# An antibody Fv against SdpR, side chain by side chain

The starting design is an antibody Fv that sits across a helix and the neighbouring strands of the transcriptional repressor SdpR. All the structures and outcomes described here are computed, and none has been measured.

Target sequence: MGDVFKALADPTRRAILDELTDRDGQTLFEICGRLIARHGLGSSRQAISQHLEVLAQAGLVETRRDGRYKFHYINTEPLEPIVERWLRTPDWNTPEKDTGGSGDQNEEGATT

Starting design: VH: QVQLQESGPGLVKPSETLSLTCTVSGFPVSLSNYHWVRQAPGKGLEWLGVIEPSGSADYNTPFTSRLTISVDTSKNQFSLKLSSVTAADTAVYYCARQLKSYFLHWGQGTLVTVSS VL: EIVLTQSPDFQSVTPKEKVTITCRASQSIDGTLHWYQQKPDQSPKLLIKHASILQSGIPSRFSGSGSGTDFTLTINSLEAEDAATYYCQQNYQRPATFGQGTKLEIK

Here is the predicted structure of the unmutated complex.
């Protein structure tokens, strides 16, 4: 299980995620072309493929095969805890909808 | 974890306004697209509309004259108002959070009955 | 508006059989087709995204395929808990639309 924070630490991997955010479902060839054209990153296809594997191990990229092509999709689910942990405002996580039995949600995730 | 919960009156009289609120926890209402989808008893799913992070809303064509979707960021809620309801508006109403182009998180649904 | 047409509308199925449900889009949506399961009195649950990517926590007996206009949901070796209504959905282009649903029952 790959570490999301480790996967995000590399600027090329962040650029890959930026390009998949702009247009999801790309082949390795398309990703490489957009990295050159839009980011000035001329990394080899092998290097980009290794970056995609690191992102996949962290759950941030998923793939679909259609014939001989492999399409890469960004998956942002692993990023959602970061928002709750460090980007919450005091009142947008207020009260657990008064479900009665859910009152003890005092998870320590909001502390540093 | 993201959770959505619909609330509002379960019974609305014909010609009145149906008003529902979706309370979002675990993610800011201002950082995703949020949707309303309904399901008449025994029928399929019908998309009503969406509110975007900008506060801009977009509505399915049959509802453009009757439907308003709005957001209250201070309460982390978004809401639906459907005016001039008839028995045809009786349905279970769901709120849903969009991730990419699919609906990943759904509320439990709330039945609204339109009846005299 | 993109119309999604599912087939069949209803199917009664014996456990352990293979089930195939189709969804046809009225125009190309590339791979942007998603499948949901809805059990009675429950919210829809995402099964498959982007035509063939299995959502986390969904059993591997579920699979999806297709691109363009023709899509398929397959359940290999049906289980009793798979009795539900299945919907395809697109949000490639607004308005977002769903197929009319396919109800599966267990014999």

Numbering runs sequentially along each chain. Binder residues are always marked heavy or light, and unmarked residues belong to the target.

The heavy chain covers the acidic helix. Heavy F27 and heavy P28, in CDR-H1, lie over E80, V83 and the loop residue W92, while the backbone of heavy Q1 hydrogen bonds to E84. In CDR-H3, heavy L99 and heavy L104 rest against E77, heavy R97 forms a salt bridge with E80, and heavy K100 forms another with D24.

The light chain covers the strands. Light I53, in CDR-L2, nestles against E62, T63, R64 and Y73, and the framework residue light K49 pairs with both E62 and E77. Each step edits the incumbent, the best design so far.

## The heavy chain along the helix

The first step combines heavy F27->L with heavy L104->Y, and predicted binding is reduced. The leucine keeps the phenylalanine's contact with V83 but misses E80, while the tyrosine still lies against E77. The pose shifts: heavy Y102 gains a hydrogen bond to E77, but heavy P28 leaves V83 and W92, and the framework residue heavy N76 also leaves W92. Loosening that hydrophobic patch probably matters, though either edit could be responsible.

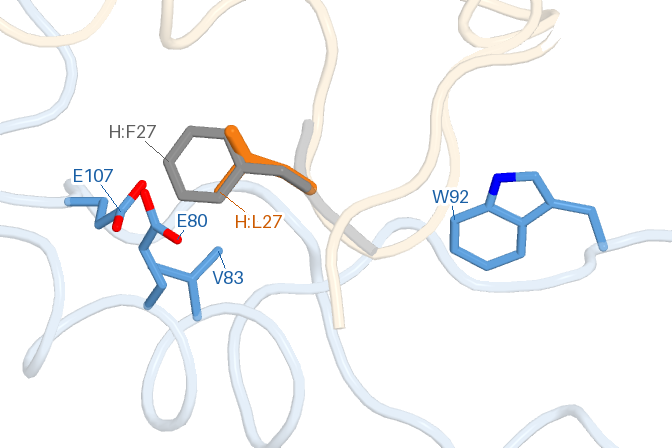
Heavy F27->L near E80, V83 and W92, with the old side chain in gray, the new one in orange and target residues in blue. Each close-up shows one of several predicted models, with close polar atoms joined by dashes; a bond that most other predictions lack is treated as absent in the text.

Heavy S101->T leaves predicted binding unchanged. Neither side chain makes a lasting contact from this CDR-H3 position, so the added methyl group seems to have little to work with. Heavy N76 loses touch with W92 at no apparent cost. Ties are not carried forward.

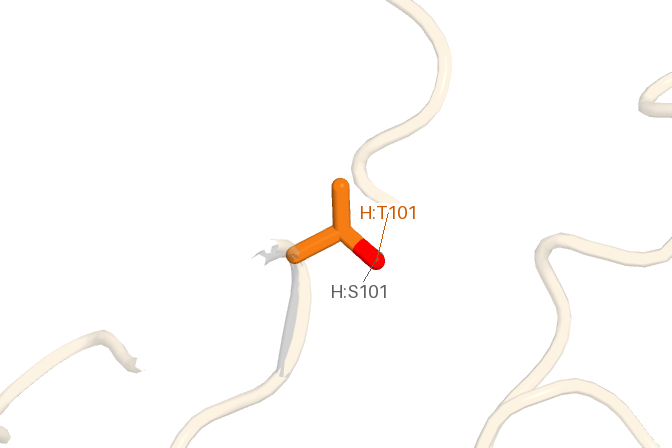
Heavy S101->T, with the old binder laid onto the new pose and no target residue close enough to draw.

With heavy Y102->K, the design comes out level in the prediction. The tyrosine only grazes N75, and the lysine finds no steady partner despite the acidic surface nearby. The pose moves, separating heavy F27 from E80 and breaking the salt bridge between heavy K100 and D24, which suggests that neither contact is essential.

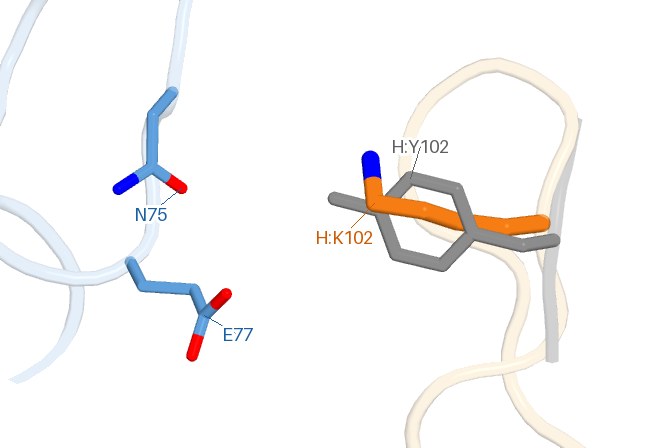
Heavy Y102->K beside N75 and E77.

Heavy L99->H makes predicted binding far weaker. The leucine leans on E77, whose side chain offers a short nonpolar stretch below its charge. A rigid, polar ring may fit there less well, but the variant cannot be placed reliably on the target, so its contacts are unknown.

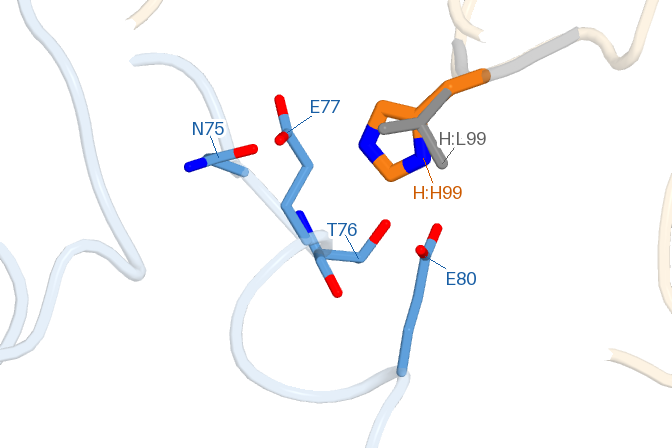
Heavy L99->H laid onto the earlier design's pose, near T76, E77 and E80.

## The light chain loops

After light I53->N, predicted binding is sharply reduced. The isoleucine spreads its branched hydrocarbon over E62, T63, R64 and Y73. Asparagine is similar in size but polar, and may be a poor cover for that surface. The prediction settles on no dependable arrangement of the complex, leaving no new contacts to compare.

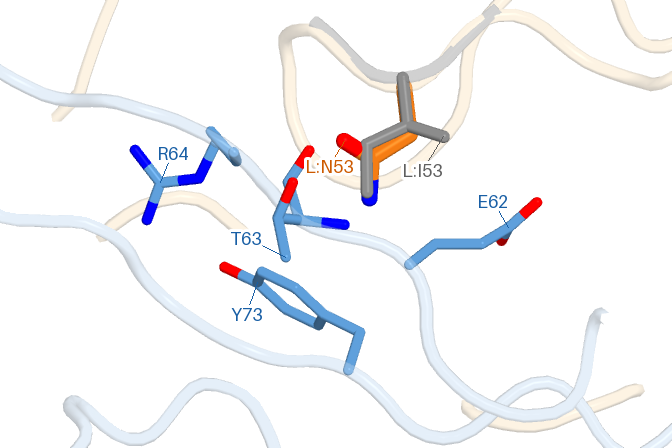
Light I53->N laid onto the earlier design's pose, with E62, T63, R64 and Y73.

Light A96->T, in CDR-L3, is expected neither to help nor to hurt. Neither residue engages the target, and the only contact lost is the packing of heavy K100 against D24. The starting design remains the incumbent.

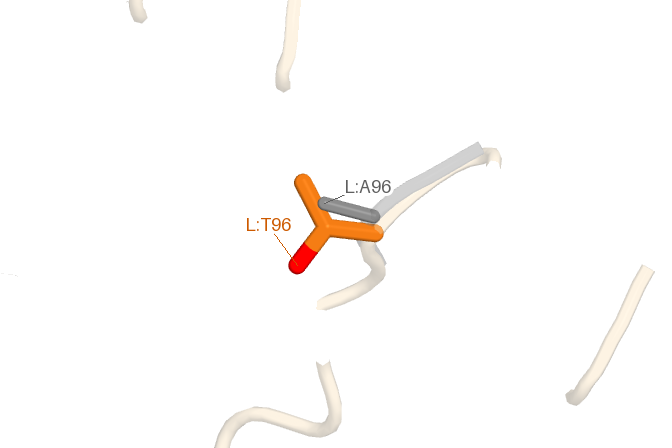
Light A96->T, with no target residue near enough to be shown.

## Around the glutamates E84, E77 and E62

Heavy G26->H improves predicted binding. Glycine, with no side chain, only brushes E84 and W92. Histidine reaches out from CDR-H1 to lie against E84 and hydrogen bond with both E84 and N93. The gain probably comes from filling an unused space with a ring that can both pack and donate a hydrogen bond to a carboxylate. This design becomes the incumbent.

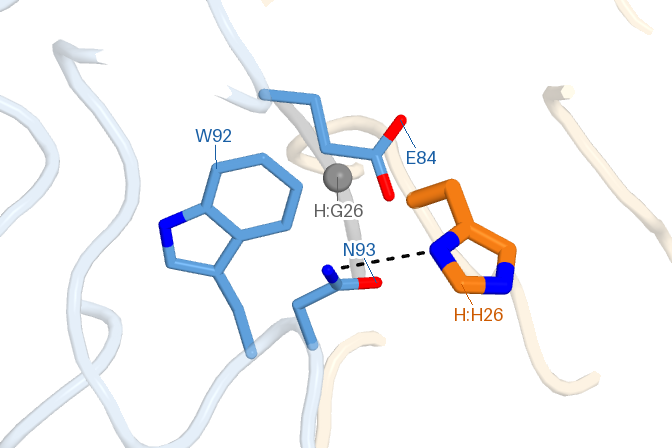
Heavy G26->H with E84, W92 and N93.

The next step pairs heavy Y102->R with light G31->A, and it comes out ahead in the prediction. Where the tyrosine skims N75 and E77, the arginine makes a salt bridge with E77. In CDR-L1, the alanine's methyl group turns a glancing contact with R64 into real packing. Both changes look useful, but their contributions cannot be separated. Both are carried forward.

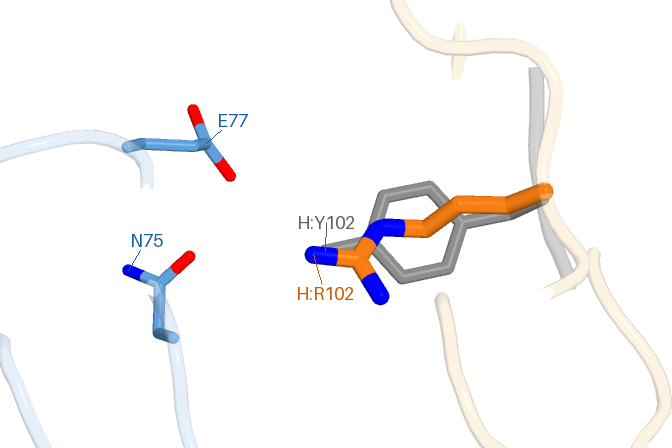
Heavy Y102->R next to N75 and E77.

Light K49->R is far inferior by the score. The lysine bridges to both E62 and E77, whereas the arginine holds only E62. Elsewhere, heavy R102 picks up a hydrogen bond to N75. Since the charge is conserved, the likelier trouble is shape: the broad guanidinium group may not suit a spot that accepts lysine's compact tip. The contacts alone hardly account for so large a drop.

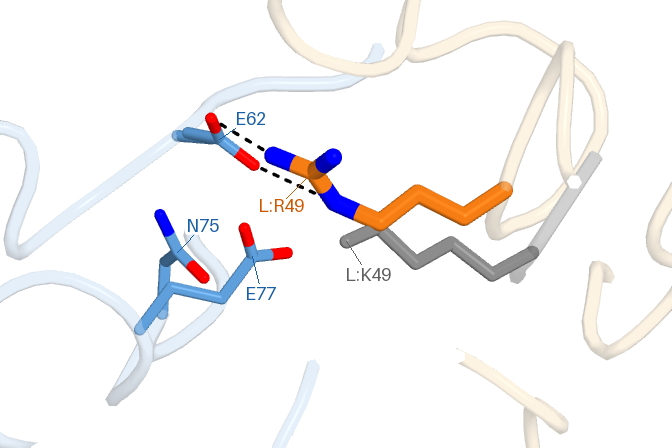
Light K49->R among E62, N75 and E77.

## Where the strands meet the helix

With heavy K100->H, predicted binding is stronger. In the incumbent, the lysine no longer has its original salt bridge and merely skirts L20, T21, D24 and I74. The histidine settles against I74 and T76, hydrogen bonds to the backbone of both, and makes a further hydrogen bond to T76.

Heavy R102 and light K49 both give up their salt bridges to E77, and heavy R102 bonds to N75 instead. A snug ring anchored to the target's backbone appears to be worth more here than those charge pairs. The edit joins the incumbent.

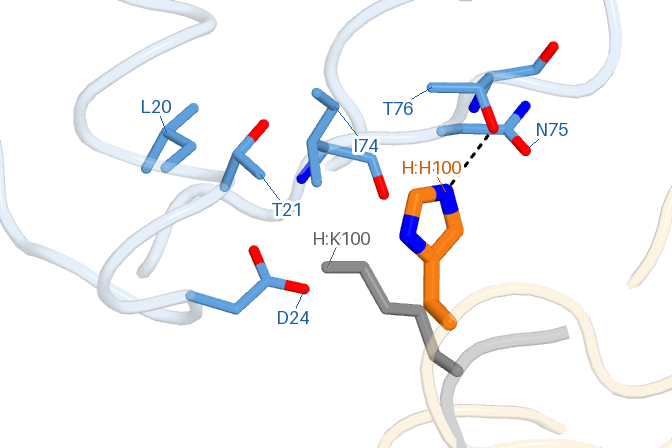
Heavy K100->H with L20, T21, D24, I74 and T76.

Making light K49->Q and light I53->Q together puts the design far behind in the prediction. Light Q49 offers E62 a neutral hydrogen bond in place of a salt bridge. Light Q53 touches T63 and bonds to its backbone, but abandons the isoleucine's contacts with E62, R64 and Y73. E77 also loses its packing with heavy L104 and its hydrogen bond with light Q55. The new polar contacts seem a poor exchange, though the cost cannot be divided between the edits.

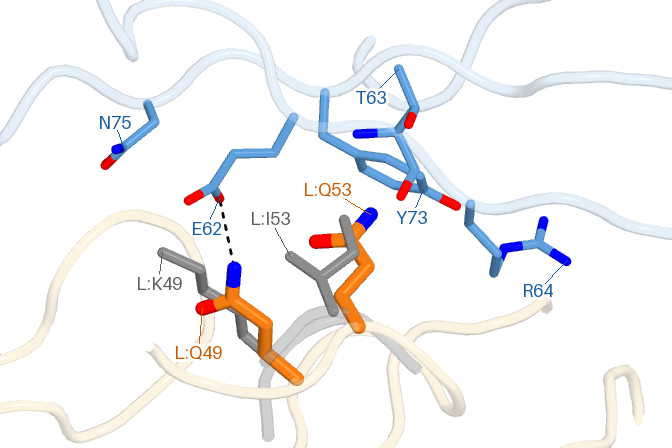
Light I53->Q and light K49->Q facing E62, T63, R64 and Y73.

## The helix face and its edges

Heavy P28->L makes no real difference to predicted binding. Leucine covers V83 and W92 as proline does, and new packing appears between heavy L31 and V83 and between heavy R97 and E80. The patch seems content with either nonpolar residue, and the extra contacts bring no clear benefit. Proline stays.

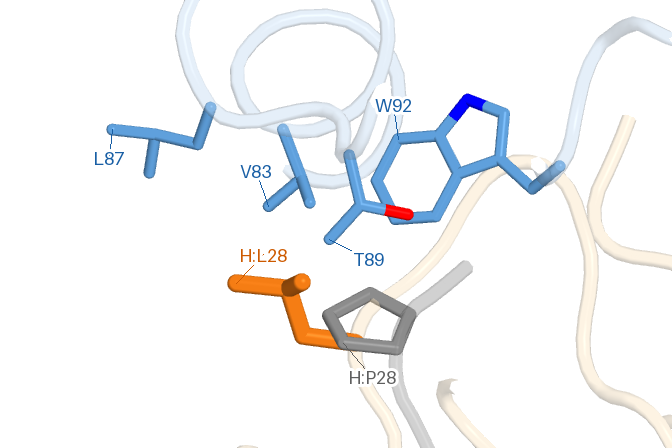
Heavy P28->L near V83, L87, T89 and W92.

Heavy L99->H returns, now on the current incumbent, and predicted binding is weaker. The histidine keeps the leucine's contact with E77, adds one with T76, and hydrogen bonds to T76 and the backbone of E77. Light K49 regains its bridge to E77, while heavy R102 lets go of N75. These richer contacts do not explain the result. Burying a polar ring may cost more than its bonds repay, which would fit both steps that try it.

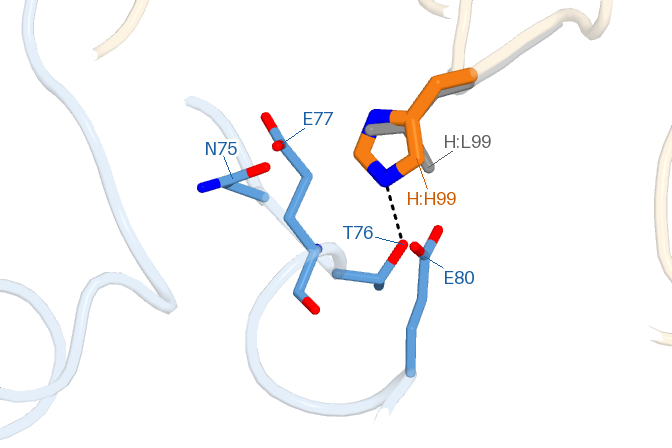
Heavy L99->H alongside N75, T76, E77 and E80.

The combination of heavy H26->Q and light A31->D is expected to hurt a great deal. The glutamine still rests on E84 but lacks the histidine's hydrogen bond. The aspartate keeps the alanine's packing with R64 and adds a salt bridge to it, along with packing and a hydrogen bond to Y73. The missing bond to E84 may matter, as may the cost of stripping water from a carboxylate, but this step cannot tell the two apart.

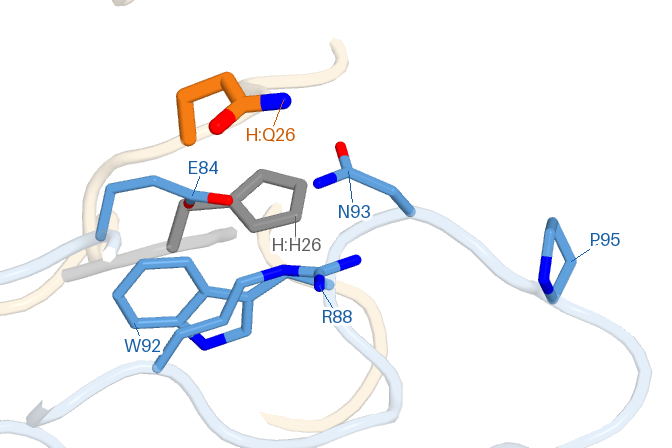
Heavy H26->Q with E84, R88, W92 and N93.

## CDR-L2 and the base of CDR-H3

Predicted binding holds steady with light S52->A plus light Q55->E. Alanine meets R64 as serine does, suggesting that the hydroxyl is dispensable. The glutamate replaces a hydrogen bond to E77 with a nearby like charge, and heavy L104 slips off E77. That looks unfavourable, and the contacts do not reveal why it is tolerated. Neither edit is kept.

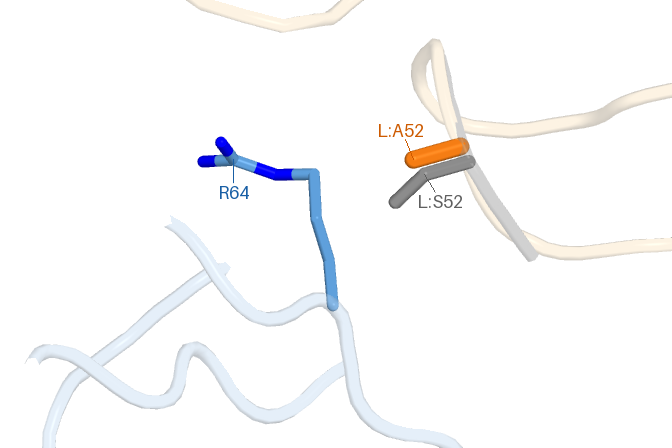
Light S52->A beside R64.

Light I53->F comes out behind in the prediction. Phenylalanine retains E62 but loses T63, R64 and Y73, and added packing between light K49 and E62 does not make up for it. Taken with the asparagine and glutamine variants, this suggests that the site needs isoleucine's compact, branched shape as well as its nonpolar character.

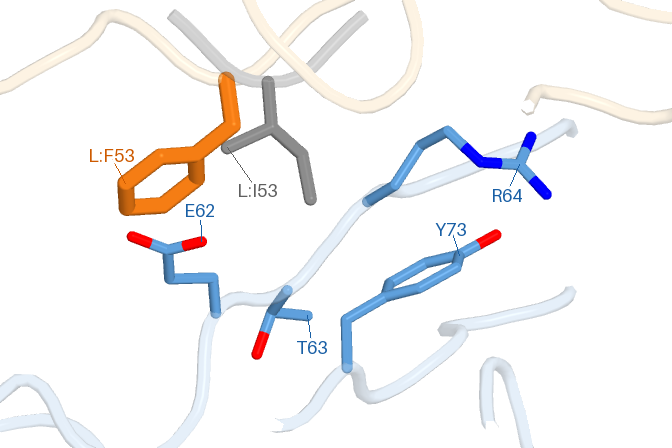
Light I53->F against E62, T63, R64 and Y73.

Heavy L104->I ties with the incumbent by the score. Both isomers lie against E77, so the position of the branch appears to matter little here. The leucine is retained.

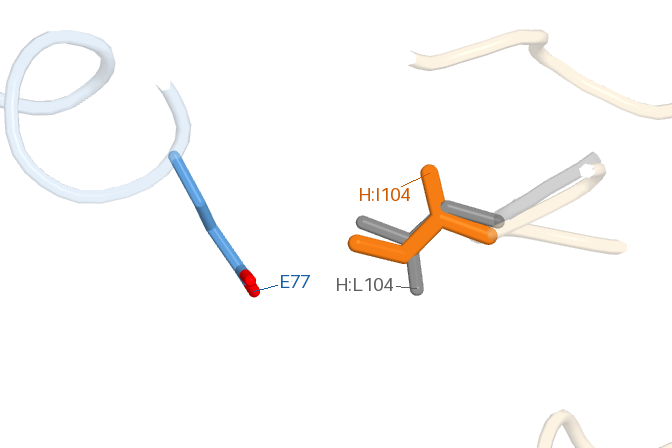
Heavy L104->I next to E77.

## The whole interface

The best design overall carries heavy G26->H, heavy K100->H, heavy Y102->R and light G31->A. Its predicted binding is far stronger than that of the starting design, and its interface is modelled with confidence.

Final design: VH: QVQLQESGPGLVKPSETLSLTCTVSHFPVSLSNYHWVRQAPGKGLEWLGVIEPSGSADYNTPFTSRLTISVDTSKNQFSLKLSSVTAADTAVYYCARQLHSRFLHWGQGTLVTVSS VL: EIVLTQSPDFQSVTPKEKVTITCRASQSIDATLHWYQQKPDQSPKLLIKHASILQSGIPSRFSGSGSGTDFTLTINSLEAEDAATYYCQQNYQRPATFGQGTKLEIK

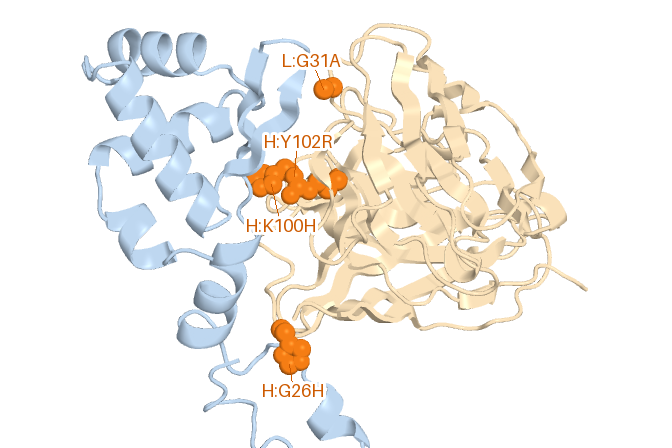
The whole final complex, with the target in pale blue, the binder in pale orange and the side chains that differ from the start as orange spheres.

Along the helix, the predictions favor nonpolar packing flanked by well-placed hydrogen bonds. Heavy F27 and a proline or leucine at heavy 28 cover V83 and W92, while heavy L99 and a leucine or isoleucine at heavy 104 lie against E77. Histidines at heavy 26 and heavy 100, each an improvement as a single edit, bond to E84 and to the backbone of I74 and T76, respectively. Heavy R97 pairs with E80, and heavy R102 bonds to N75.

On the strands, the predictions favor isoleucine at light 53 across E62, T63, R64 and Y73, and lysine at light 49 facing E62. Small side chains at light 31 and light 52 sit comfortably against R64.

The edits to avoid are histidine at heavy 99, a polar or bulky aromatic residue at light 53, and even the conservative arginine at light 49. Extra hydrogen bonds and salt bridges do not reliably improve predicted binding to this surface, where the fit of each side chain seems to count for more.